The target is Skp from Winogradskyella, a chaperone for outer membrane proteins. The site is a helical surface that mixes tyrosines and aliphatic side chains with polar and charged ones.

Target sequence, possibly a single domain: MKRLKTLLLAITLFFGGLTMVNAQSKVAHVNTQEITKTFPAFLQAQQEAEKAGQAAAKATADASKPQYDDMVKSYKETSERYNKEAGTQTDAINQARGKELQQMQTAIYQQEQLMQENIQVSAQKAQYEAMLPVRKRMMEAIDKVAKTLGYDYVLDVASLVVANGTDITAEVKKELGM

The binder is an antibody Fv, numbered sequentially along each chain, and starts as: VH: QVQLQESGPGLVKPSETLSLTCTVSGGSIFFGLYYWGWIRQPPGKGLEWIGSIEHDGDAYYNPSLKSRVTISVDTSKNQFSLKMNSMTAADTAVYYCARWDPNLWHVGGTSPYIWFSYWGQGTLVTVSS VL: QSALTQPPSVSGAPGQRVAISCTGSSANIGAGKYVHWYQQLPRTAPKLLIYGSSNRPSGVPDRFSGSQSGTSASLVITGLQPEDEADYFCQSNEGSSLYVVFGTGTKVTVL

Folding the sequences together gives this model.
């Protein structure tokens, strides 16, 4: 299973704008990837998010497994019966029965795909929700540093082609206790 | 592409228990359409089916070996295993794991029978003092 | 627990036809159970060659054919080629379709 934490780390907020006031807006940038790479609370939250995703995947699988197993059981029992009866049935009936069994097998494969998708979505949702508190903590630290230093906007460096302005990454790290 | 790989000891002492594991990749034991089997081949001799298992733990054994064989499945590790008690020199063989593929209804409506379309590479187990 | 009986060996020159018999009993082939065939090249795992007595999986040349009658089955190789030199095993089921029985094996030698 692919790790979903990489998708969450790739989310970048882009803030840009011009103001029409005589005083220019003050803009800084921050490297959130640098922060998350070394922030102990972020690393711990990733471990808990991974566990939460695994638990959600298991719960989703367990909830849908009995119905899936009933489909497989019905297919196998029907297949065995049709095989035992094949010598005493017409070719037309046996051909129709073969088509029925093929349709049952196709339905089972479609159900397997649906279950795999639901398991993956459930795991991704649980991981995302488990990461929200630490992401909120980082955003609050960025906001506090921006207010203290008088910046109107803080851009994530990942969204910038050029970042020659003021970098507040070190100040944000200090605010997070780093 | 489903792949199977046997692992375990290559040497077992007489009277001891053989324990082999088959690790499955490119497919999942979690889903219940398939049968997972163990087959062995003494050097220079033919194939002997040991047993098979379904995803839910229902196992089927060669009657001549049933008294000393246990097959188990661990869906969380995507593995299935063979334990064979009371090993003797006659049990020296290459041991294969394999999967039955239930697909491919022939036009004309016959149901699938168990045959093994995916095989591991085999592991030699020697029973010697 | 029973084995299907095969000749220990057959041989032929390149281009010739060889046939391998697989003889069972009323408990397996004679009960209408299908016969499957495997090819085993030296130091390799068996490969499915024929299933359901006469069907070829994708990638198996049409010079391989299978048939079943009574308590017996047959694998025929036409246009024998050097790469066909291998061991060949038949397989059927006995009792329930979940119980597997293999043949004793046939070595095909290409002269």
């Amino acid at each position: 299973m692919k790790r979903l934490k990489t998708l969450l780390l790739a989310i970048t907020l882009f803030f840009g704008g011009l103001t029409m006031v005589n005083a220019q807006s003050k803009v800084a940038h921050v490297n959130t990837q640098e922060i998350t790479k070394t922030f102990p609370a972020f690393l711990q939250a990733q471990q808990e998010a991974e566990k939460a995703g695994q638990a959600a995947a298991k719960a989703t699988a367990d909830a849908s497994k009995p119905q899936y197993d009933d489909m497989v059981k019905s297919y196998k029992e029907t297949s065995e019966r049709y095989n035992k009866e094949a010598g005493t049935q017409t070719d037309a009936i046996n051909q129709a029965r073969g088509k029925e069994l093929q349709q049952m097998q196709t339905a089972i494969y479609q159900q397997e795909q649906l279950m795999q998708e639901n398991i993956q979505v459930s795991a991704q949702k649980a991981q995302y929700e488990a990461m929200l508190p630490v992401r909120k903590r980082m955003m609050e630290a960025i906001d506090k540093v921006a207010k203290t230093l008088g910046y109107d906007y803080v851009l994530d460096v990942a969204s910038l082609v050029v970042a020659n302005g003021t970098d507040i990454t070190a100040e944000v790290k200090k605010e997070l206790g780093m | 592409q489903v792949q199977l790989q046997e692992s375990g000891p290559g040497l077992v002492k007489p009277s001891e228990t053989l324990s082999l594991t088959c690790t499955v990749s490119g497919g999942s034991i979690f889903f219940g359409l398939y049968y997972w089997g163990w087959i062995r081949q003494p050097p220079g001799k033919g194939l002997e089916w040991i047993g098979s298992i379904e995803h839910d733990g229902d196992a089927y054994y060669n009657p001549s070996l049933k008294s000393r064989v246990t097959i188990s499945v661990d869906t969380s590790k995507n593995q299935f295993s063979l334990k064979m008690n009371s090993m003797t020199a006659a049990d020296t063989a290459v041991y294969y794991c394999a999967r039955w593929d239930p697909n491919l209804w022939h036009v004309g409506g016959t149901s699938p029978y168990i045959w093994f379309s995916y095989w591991g590479q085999g592991t030699l187990v020697t029973v010697s003092s | 627990q029973s084995a299907l009986t095969q000749p220990p060996s057959v041989s032929g020159a390149p281009g010739q036809r060889v046939a391998i018999s697989c003889t069972g009993s009323s408990a397996n082939i004679g009960a209408g159970k299908y016969v499957h065939w495997y090819q085993q090249l030296p130091r390799t795992a068996p490969k499915l060659l024929i299933y359901g007595s006469s069907n070829r999986p994708s990638g198996v040349p049409d010079r391989f054919s299978g048939s079943q009658s009574g308590t017996s089955a047959s694998l025929v190789i036409t246009g024998l080629q050097p790469e066909d030199e291998a061991d060949y095993f038949c397989q059927s089921n006995e009792g329930s379709s979940l119980y597997v029985v293999f043949g004793t094996g046939t070595k095909v030698t290409v002269l």

Nothing here is measured: every structure and binding effect is a computed prediction. Binder residues are marked VH or VL, and unmarked residues outside a named replacement are the target's. Each mutant is made from, and compared with, the best design so far, called the incumbent.

We begin in CDR-H1 with VH F30->Q + F31->Y. VH F30 rests against A61, K65 and M115, and VH F31 against Y68, E112 and Q116. Predicted affinity following this pair turns out lower. The mutant has no reliable pose to inspect. Both replacements add polarity, which may be costly to bury, but their effects cannot be separated.

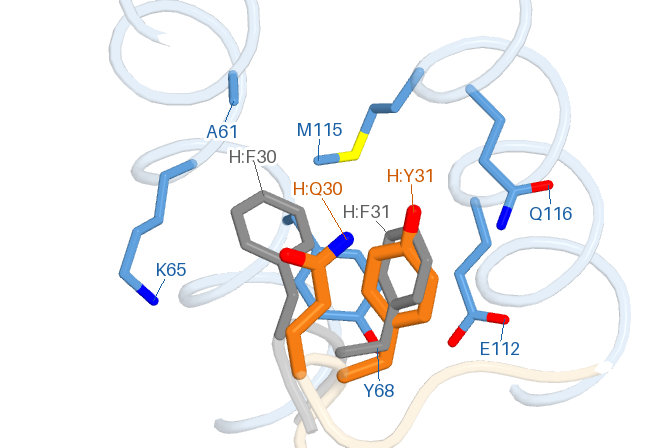
VH F30->Q + F31->Y near target A61, K65, Y68, E112, M115 and Q116, with old side chains gray, new ones orange and target residues blue. Dashes in these pictures mark polar contacts in a single prediction; the discussion ignores those that don't recur across predictions.

VH F30->L puts a smaller hydrophobe in place of the ring lying on A61, K65 and M115. The model would expect essentially unaltered binding, so the incumbent stays. Leucine only grazes A61, K65, Y68 and I119. Meanwhile VH W105 gains Y82 and N83, and VH S111 loses its hydrogen bond to N83. Close packing at VH 30 seems dispensable.

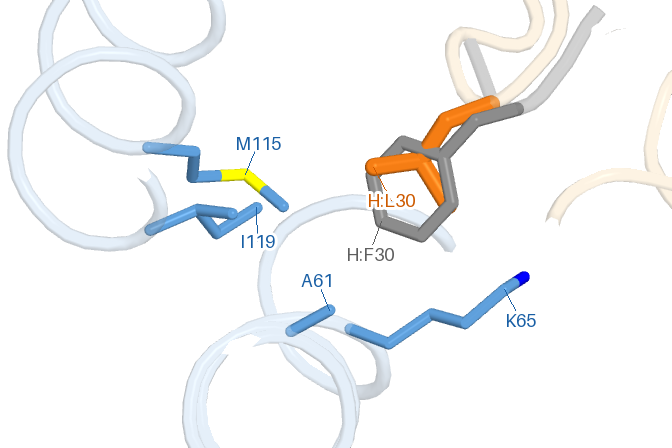
VH F30->L with target A61, K65, M115 and I119.

In CDR-H3, VH L104->R + W105->F replaces a leucine with no steady contact and a tryptophan that leans on G98. Carrying both, the binder is predicted to bind better, and it becomes the incumbent. VH R104 packs against Y109 and hydrogen-bonds to it, as its long chain and polar tip allow. VH F105 has no steady partner, but VH H106 now bonds to Y75 and covers G98 and L101. The gain could come from the arginine, from room freed by the smaller ring, or both.

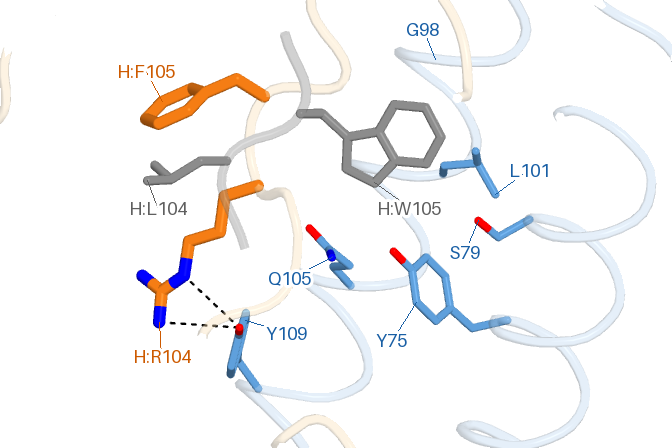
VH L104->R + W105->F with target Y75, G98, L101 and Y109.

VH E54->T removes the CDR-H2 glutamate that forms a salt bridge with K76. Computed affinity turns out lower. Short, neutral threonine hardly reaches the lysine, so the lost charge pair is the likely cause. VH H55 gains a hydrogen bond to D69, but contacts with M115, Y109 and N83 drop away elsewhere.

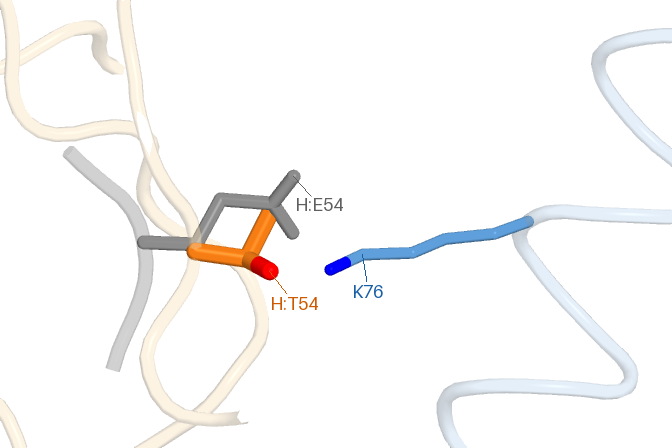
VH E54->T with target K76.

VH F31->L + L33->T alters the ring now set among Y68, E112, M115 and Q116, and the leucine lying against Y75, I108 and Y109. Given these replacements, the model would expect greatly diminished binding. No dependable pose emerges. Both side chains shrink, probably leaving the helical surface poorly covered, though neither can be singled out.

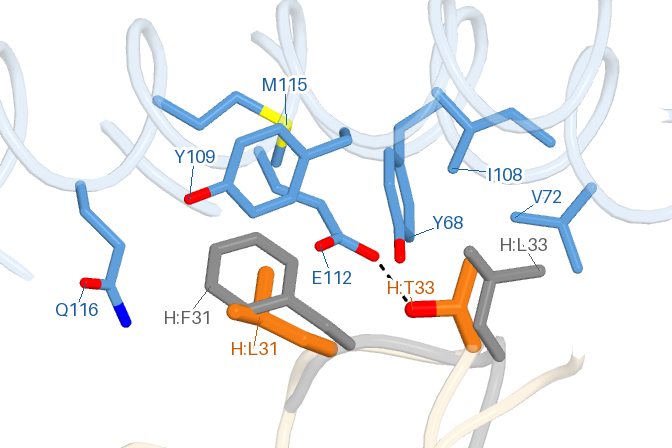
VH F31->L + L33->T with target Y68, I108, Y109, E112, M115 and Q116.

VH L33->D alone puts a carboxylate where leucine meets Y75, I108 and Y109. The binder is predicted to bind far worse than the incumbent, and cannot be placed with confidence. Aspartate presumably gives up hydrophobic packing while also paying to shed its water.

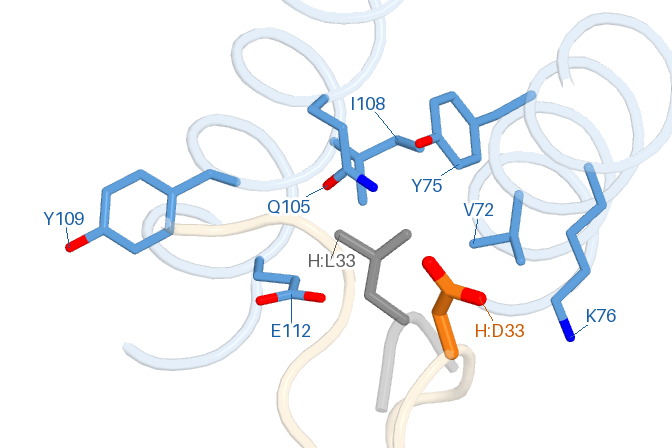
VH L33->D with target Y75, I108 and Y109.

VH E54->Y + H106->D changes both the salt-bridge partner of K76 and the histidine that bonds to Y75 and covers G98 and L101. Modelled affinity turns out much lower, with no trustworthy pose. Tyrosine cannot supply a negative charge and aspartate lacks a ring, so either could be responsible on this evidence.

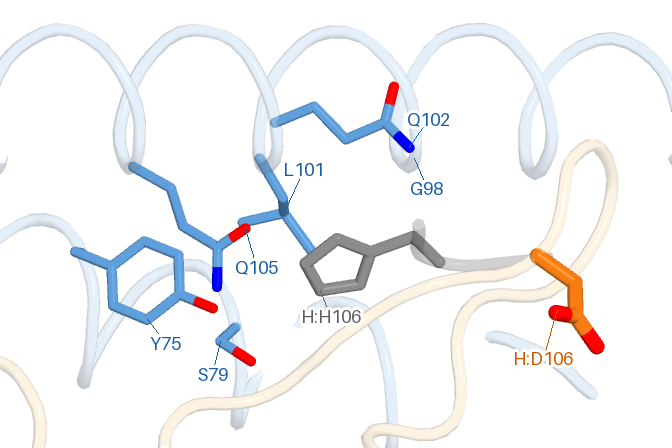
VH H106->D with target Y75, G98 and L101.

VH F30->L returns, now alongside the altered CDR-H3, where the phenylalanine still lies on A61, K65 and M115. Expected binding is again about unaltered, and the replacement is not kept. Leucine merely brushes Y68. VH H55 gains a bond to D69 and VH H106 packs on Y75, while VH R104 loses its bond to Y109. The tolerance for leucine thus holds in both backgrounds.

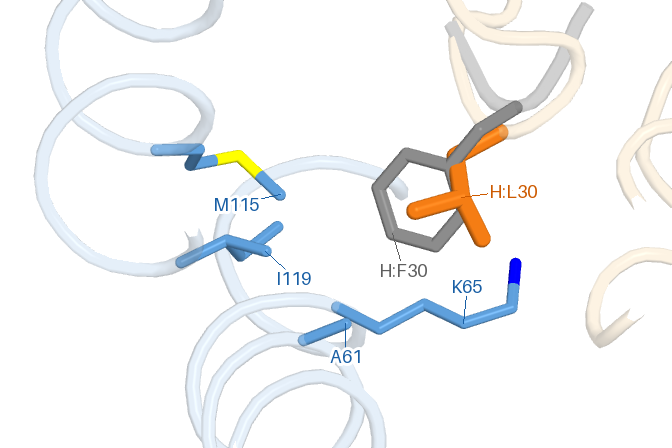
VH F30->L with target A61, K65, M115 and I119.

VH H106->D by itself takes the histidine away from Y75, G98 and L101. This mutant is predicted to bind much like the incumbent, which stays. Aspartate only skims Q102, but VH F105 takes over packing against Y75, G98 and L101, apparently compensating even though VH Y34 and VH R104 lose Y109. That points to VH E54->Y, alone or in combination, as the problem in the earlier pair.

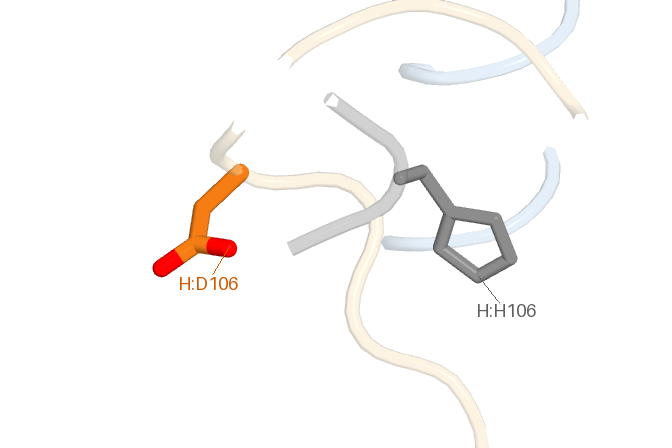
VH H106->D, with the old binder laid onto the new pose and no target residue near enough to draw.

VH F31->S strips away the ring that sits among Y68, E112, M115 and Q116. Predicted affinity turns out far lower, and the pose becomes uncertain. This single replacement suggests that VH 31 is an anchor: small, polar serine cannot span a surface that phenylalanine covers.

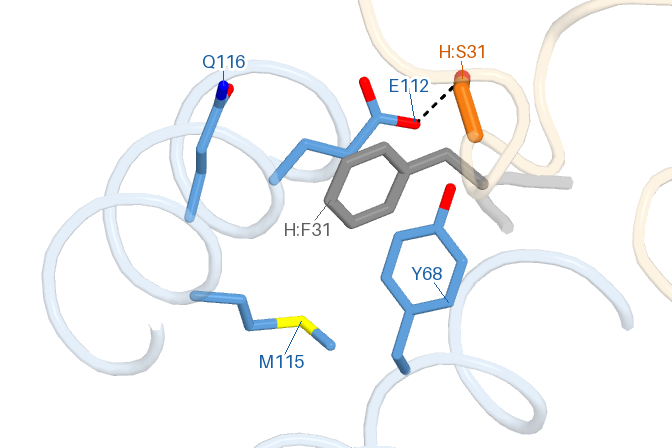
VH F31->S with target Y68, E112, M115 and Q116.

VH L33->G deletes the side chain touching Y75, I108 and Y109. The model would expect sharply diminished binding, and offers no convincing pose. Glycine brings no charge, so the shared lesson with aspartate is probably that leucine's nonpolar bulk matters. Extra backbone flexibility may add to the cost.

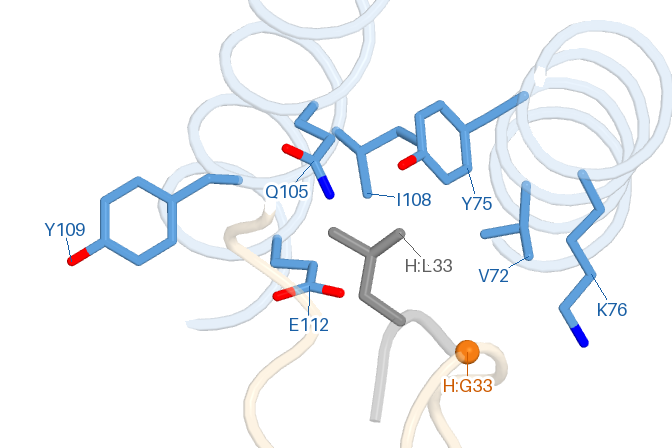
VH L33->G with target Y75, I108 and Y109.

VH F31->M + N103->T replaces the ring on Y68, E112, M115 and Q116, and an asparagine whose hydrogen bond to Q105 involves the backbone. Carrying these, the binder is predicted to bind worse than the incumbent. Threonine preserves the backbone bond. Methionine keeps Y68 and E112 but gives up M115 and Q116, and VH T110 loses L101. Thinner coverage at VH 31 is a plausible cause, though the threonine may contribute.

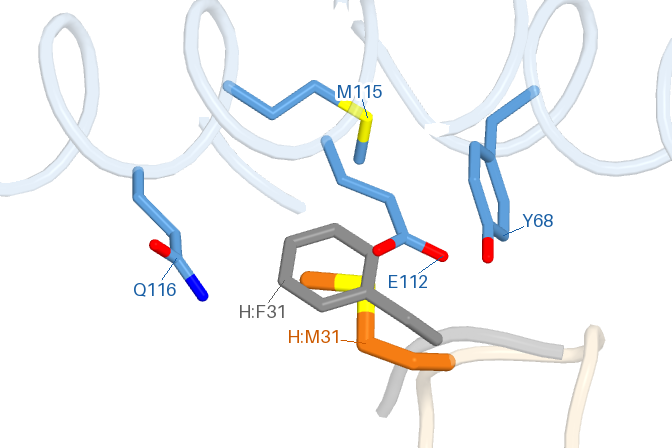
VH F31->M with target Y68, E112, M115 and Q116.

VH H106->N substitutes a neutral amide for the histidine engaging Y75, G98 and L101. Computed affinity turns out lower. Asparagine scarcely meets G98, VH R104 loses its bond to Y109, and VH T110 loses L101. Unlike with aspartate, VH F105 does not step in. That may account for the difference, but the contacts do not explain why such similar side chains rearrange the loop differently.

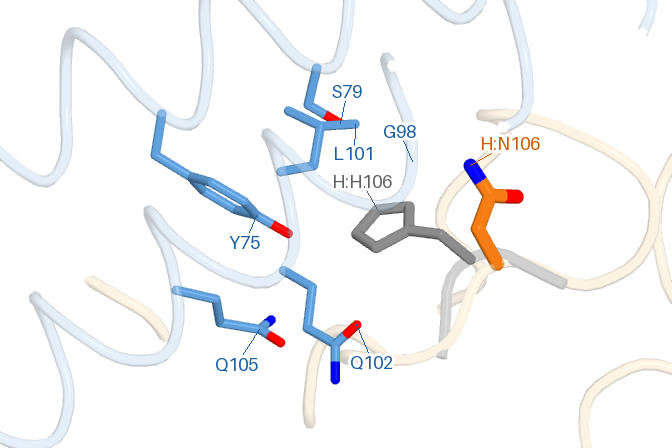
VH H106->N with target Y75, G98 and L101.

VH Y35->F + T110->D changes a tyrosine that just grazes K76, and a threonine that hydrogen-bonds to the backbone of Y82 and N83 while packing against Y82, R97 and L101. Given the pair, the model would expect improved binding, making this the incumbent. Neither new side chain has a steady target contact. Instead the pose shifts: VH Y34 gains E112 and VH V107 settles against Y82 and N94, while VH L33 loses I108 and VH R104 leaves Y109. The benefit seems indirect and cannot be assigned to either replacement.

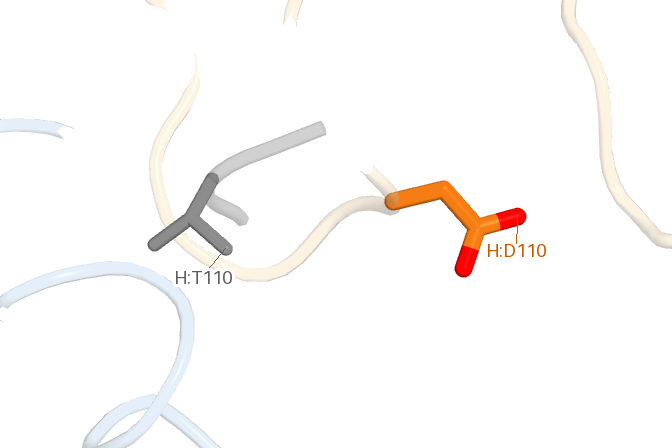
VH T110->D, with the old binder laid onto the new pose and no target residue near enough to draw.

VH S28->F enlarges a CDR-H1 serine that is only just in reach of Q116. The binder is predicted to bind better and takes over as incumbent. The ring packs against Q116 and I119, likely extending the covered surface along the helix, and VH G26 gains a backbone hydrogen bond to Q116. The gain comes despite VH R104 now lying near K76, another positive charge.

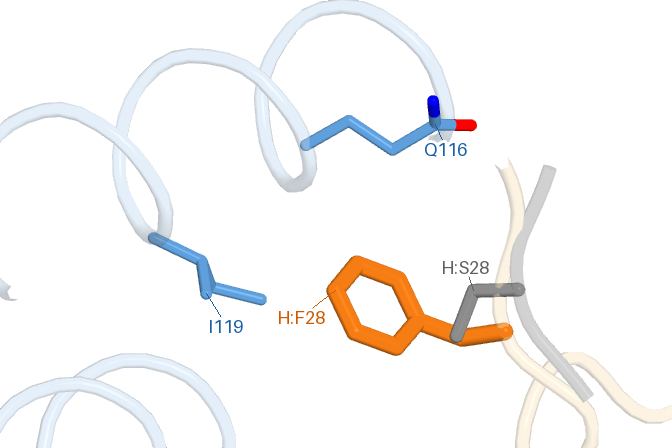
VH S28->F with target Q116 and I119.

VH F28->Y + F31->R alters the ring on Q116 and I119 and the one on Y68, E112, M115 and Q116. Modelled affinity turns out far lower, without a credible pose. Arginine might in principle pair with E112, yet every mutant lacking VH F31 has fared worse. Losing that ring is the likelier cause, although the added hydroxyl at VH 28 is not tested alone.

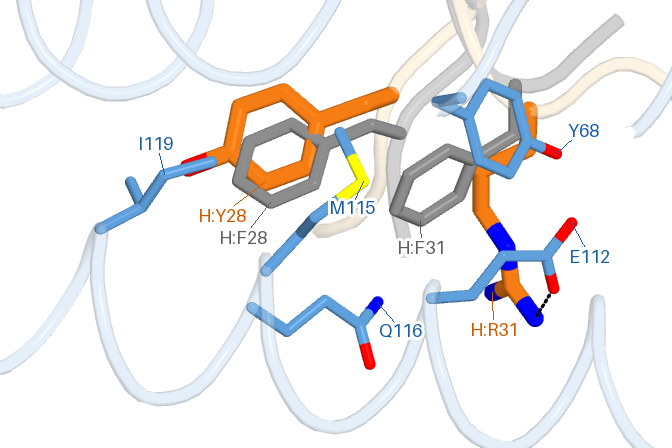
VH F28->Y + F31->R with target Y68, E112, M115, Q116 and I119.

VL Y99->P changes a CDR-L3 tyrosine with no steady target contact. The model would expect roughly unaltered binding, so the incumbent remains. Proline finds no steady contact either, consistent with an interface carried by VH.

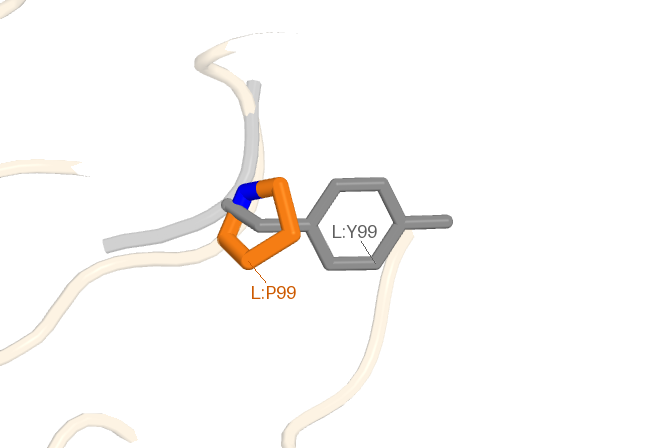
VL Y99->P, with no target residue near enough to draw.

The best design overall carries VH S28->F + Y35->F + L104->R + W105->F + T110->D. It is predicted to bind far better than the start, with moderate confidence in its interface.

Its sequence is: VH: QVQLQESGPGLVKPSETLSLTCTVSGGFIFFGLYFWGWIRQPPGKGLEWIGSIEHDGDAYYNPSLKSRVTISVDTSKNQFSLKMNSMTAADTAVYYCARWDPNRFHVGGDSPYIWFSYWGQGTLVTVSS VL: QSALTQPPSVSGAPGQRVAISCTGSSANIGAGKYVHWYQQLPRTAPKLLIYGSSNRPSGVPDRFSGSQSGTSASLVITGLQPEDEADYFCQSNEGSSLYVVFGTGTKVTVL

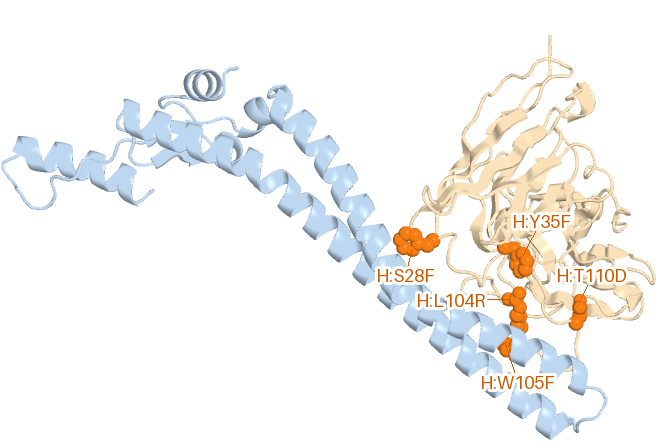
The final complex, with target pale blue, binder pale orange and side chains that differ from the start as orange spheres.

What the predictions favor above all is hydrophobic coverage from CDR-H1: phenylalanine at VH 31 against Y68, E112, M115 and Q116, leucine at VH 33 against Y75 and Y109, and phenylalanine at VH 28 against Q116 and I119. VH Y34 adds packing on Y109 and a hydrogen bond to E112, while VH 30 accepts either phenylalanine or leucine. For K76, they favor the negative charge of VH E54.

CDR-H3 looks more adaptable. In the final model VH R104 lies along Y75, K76 and S79, VH F105 covers L101, Q102 and Q105, and VH V107 meets Y82, N94 and R97. Because this loop rearranges, its replacements are best judged in context. The predictions argue against small or charged side chains at VH 31 and VH 33, against giving up the salt bridge to K76, and against asparagine at VH 106.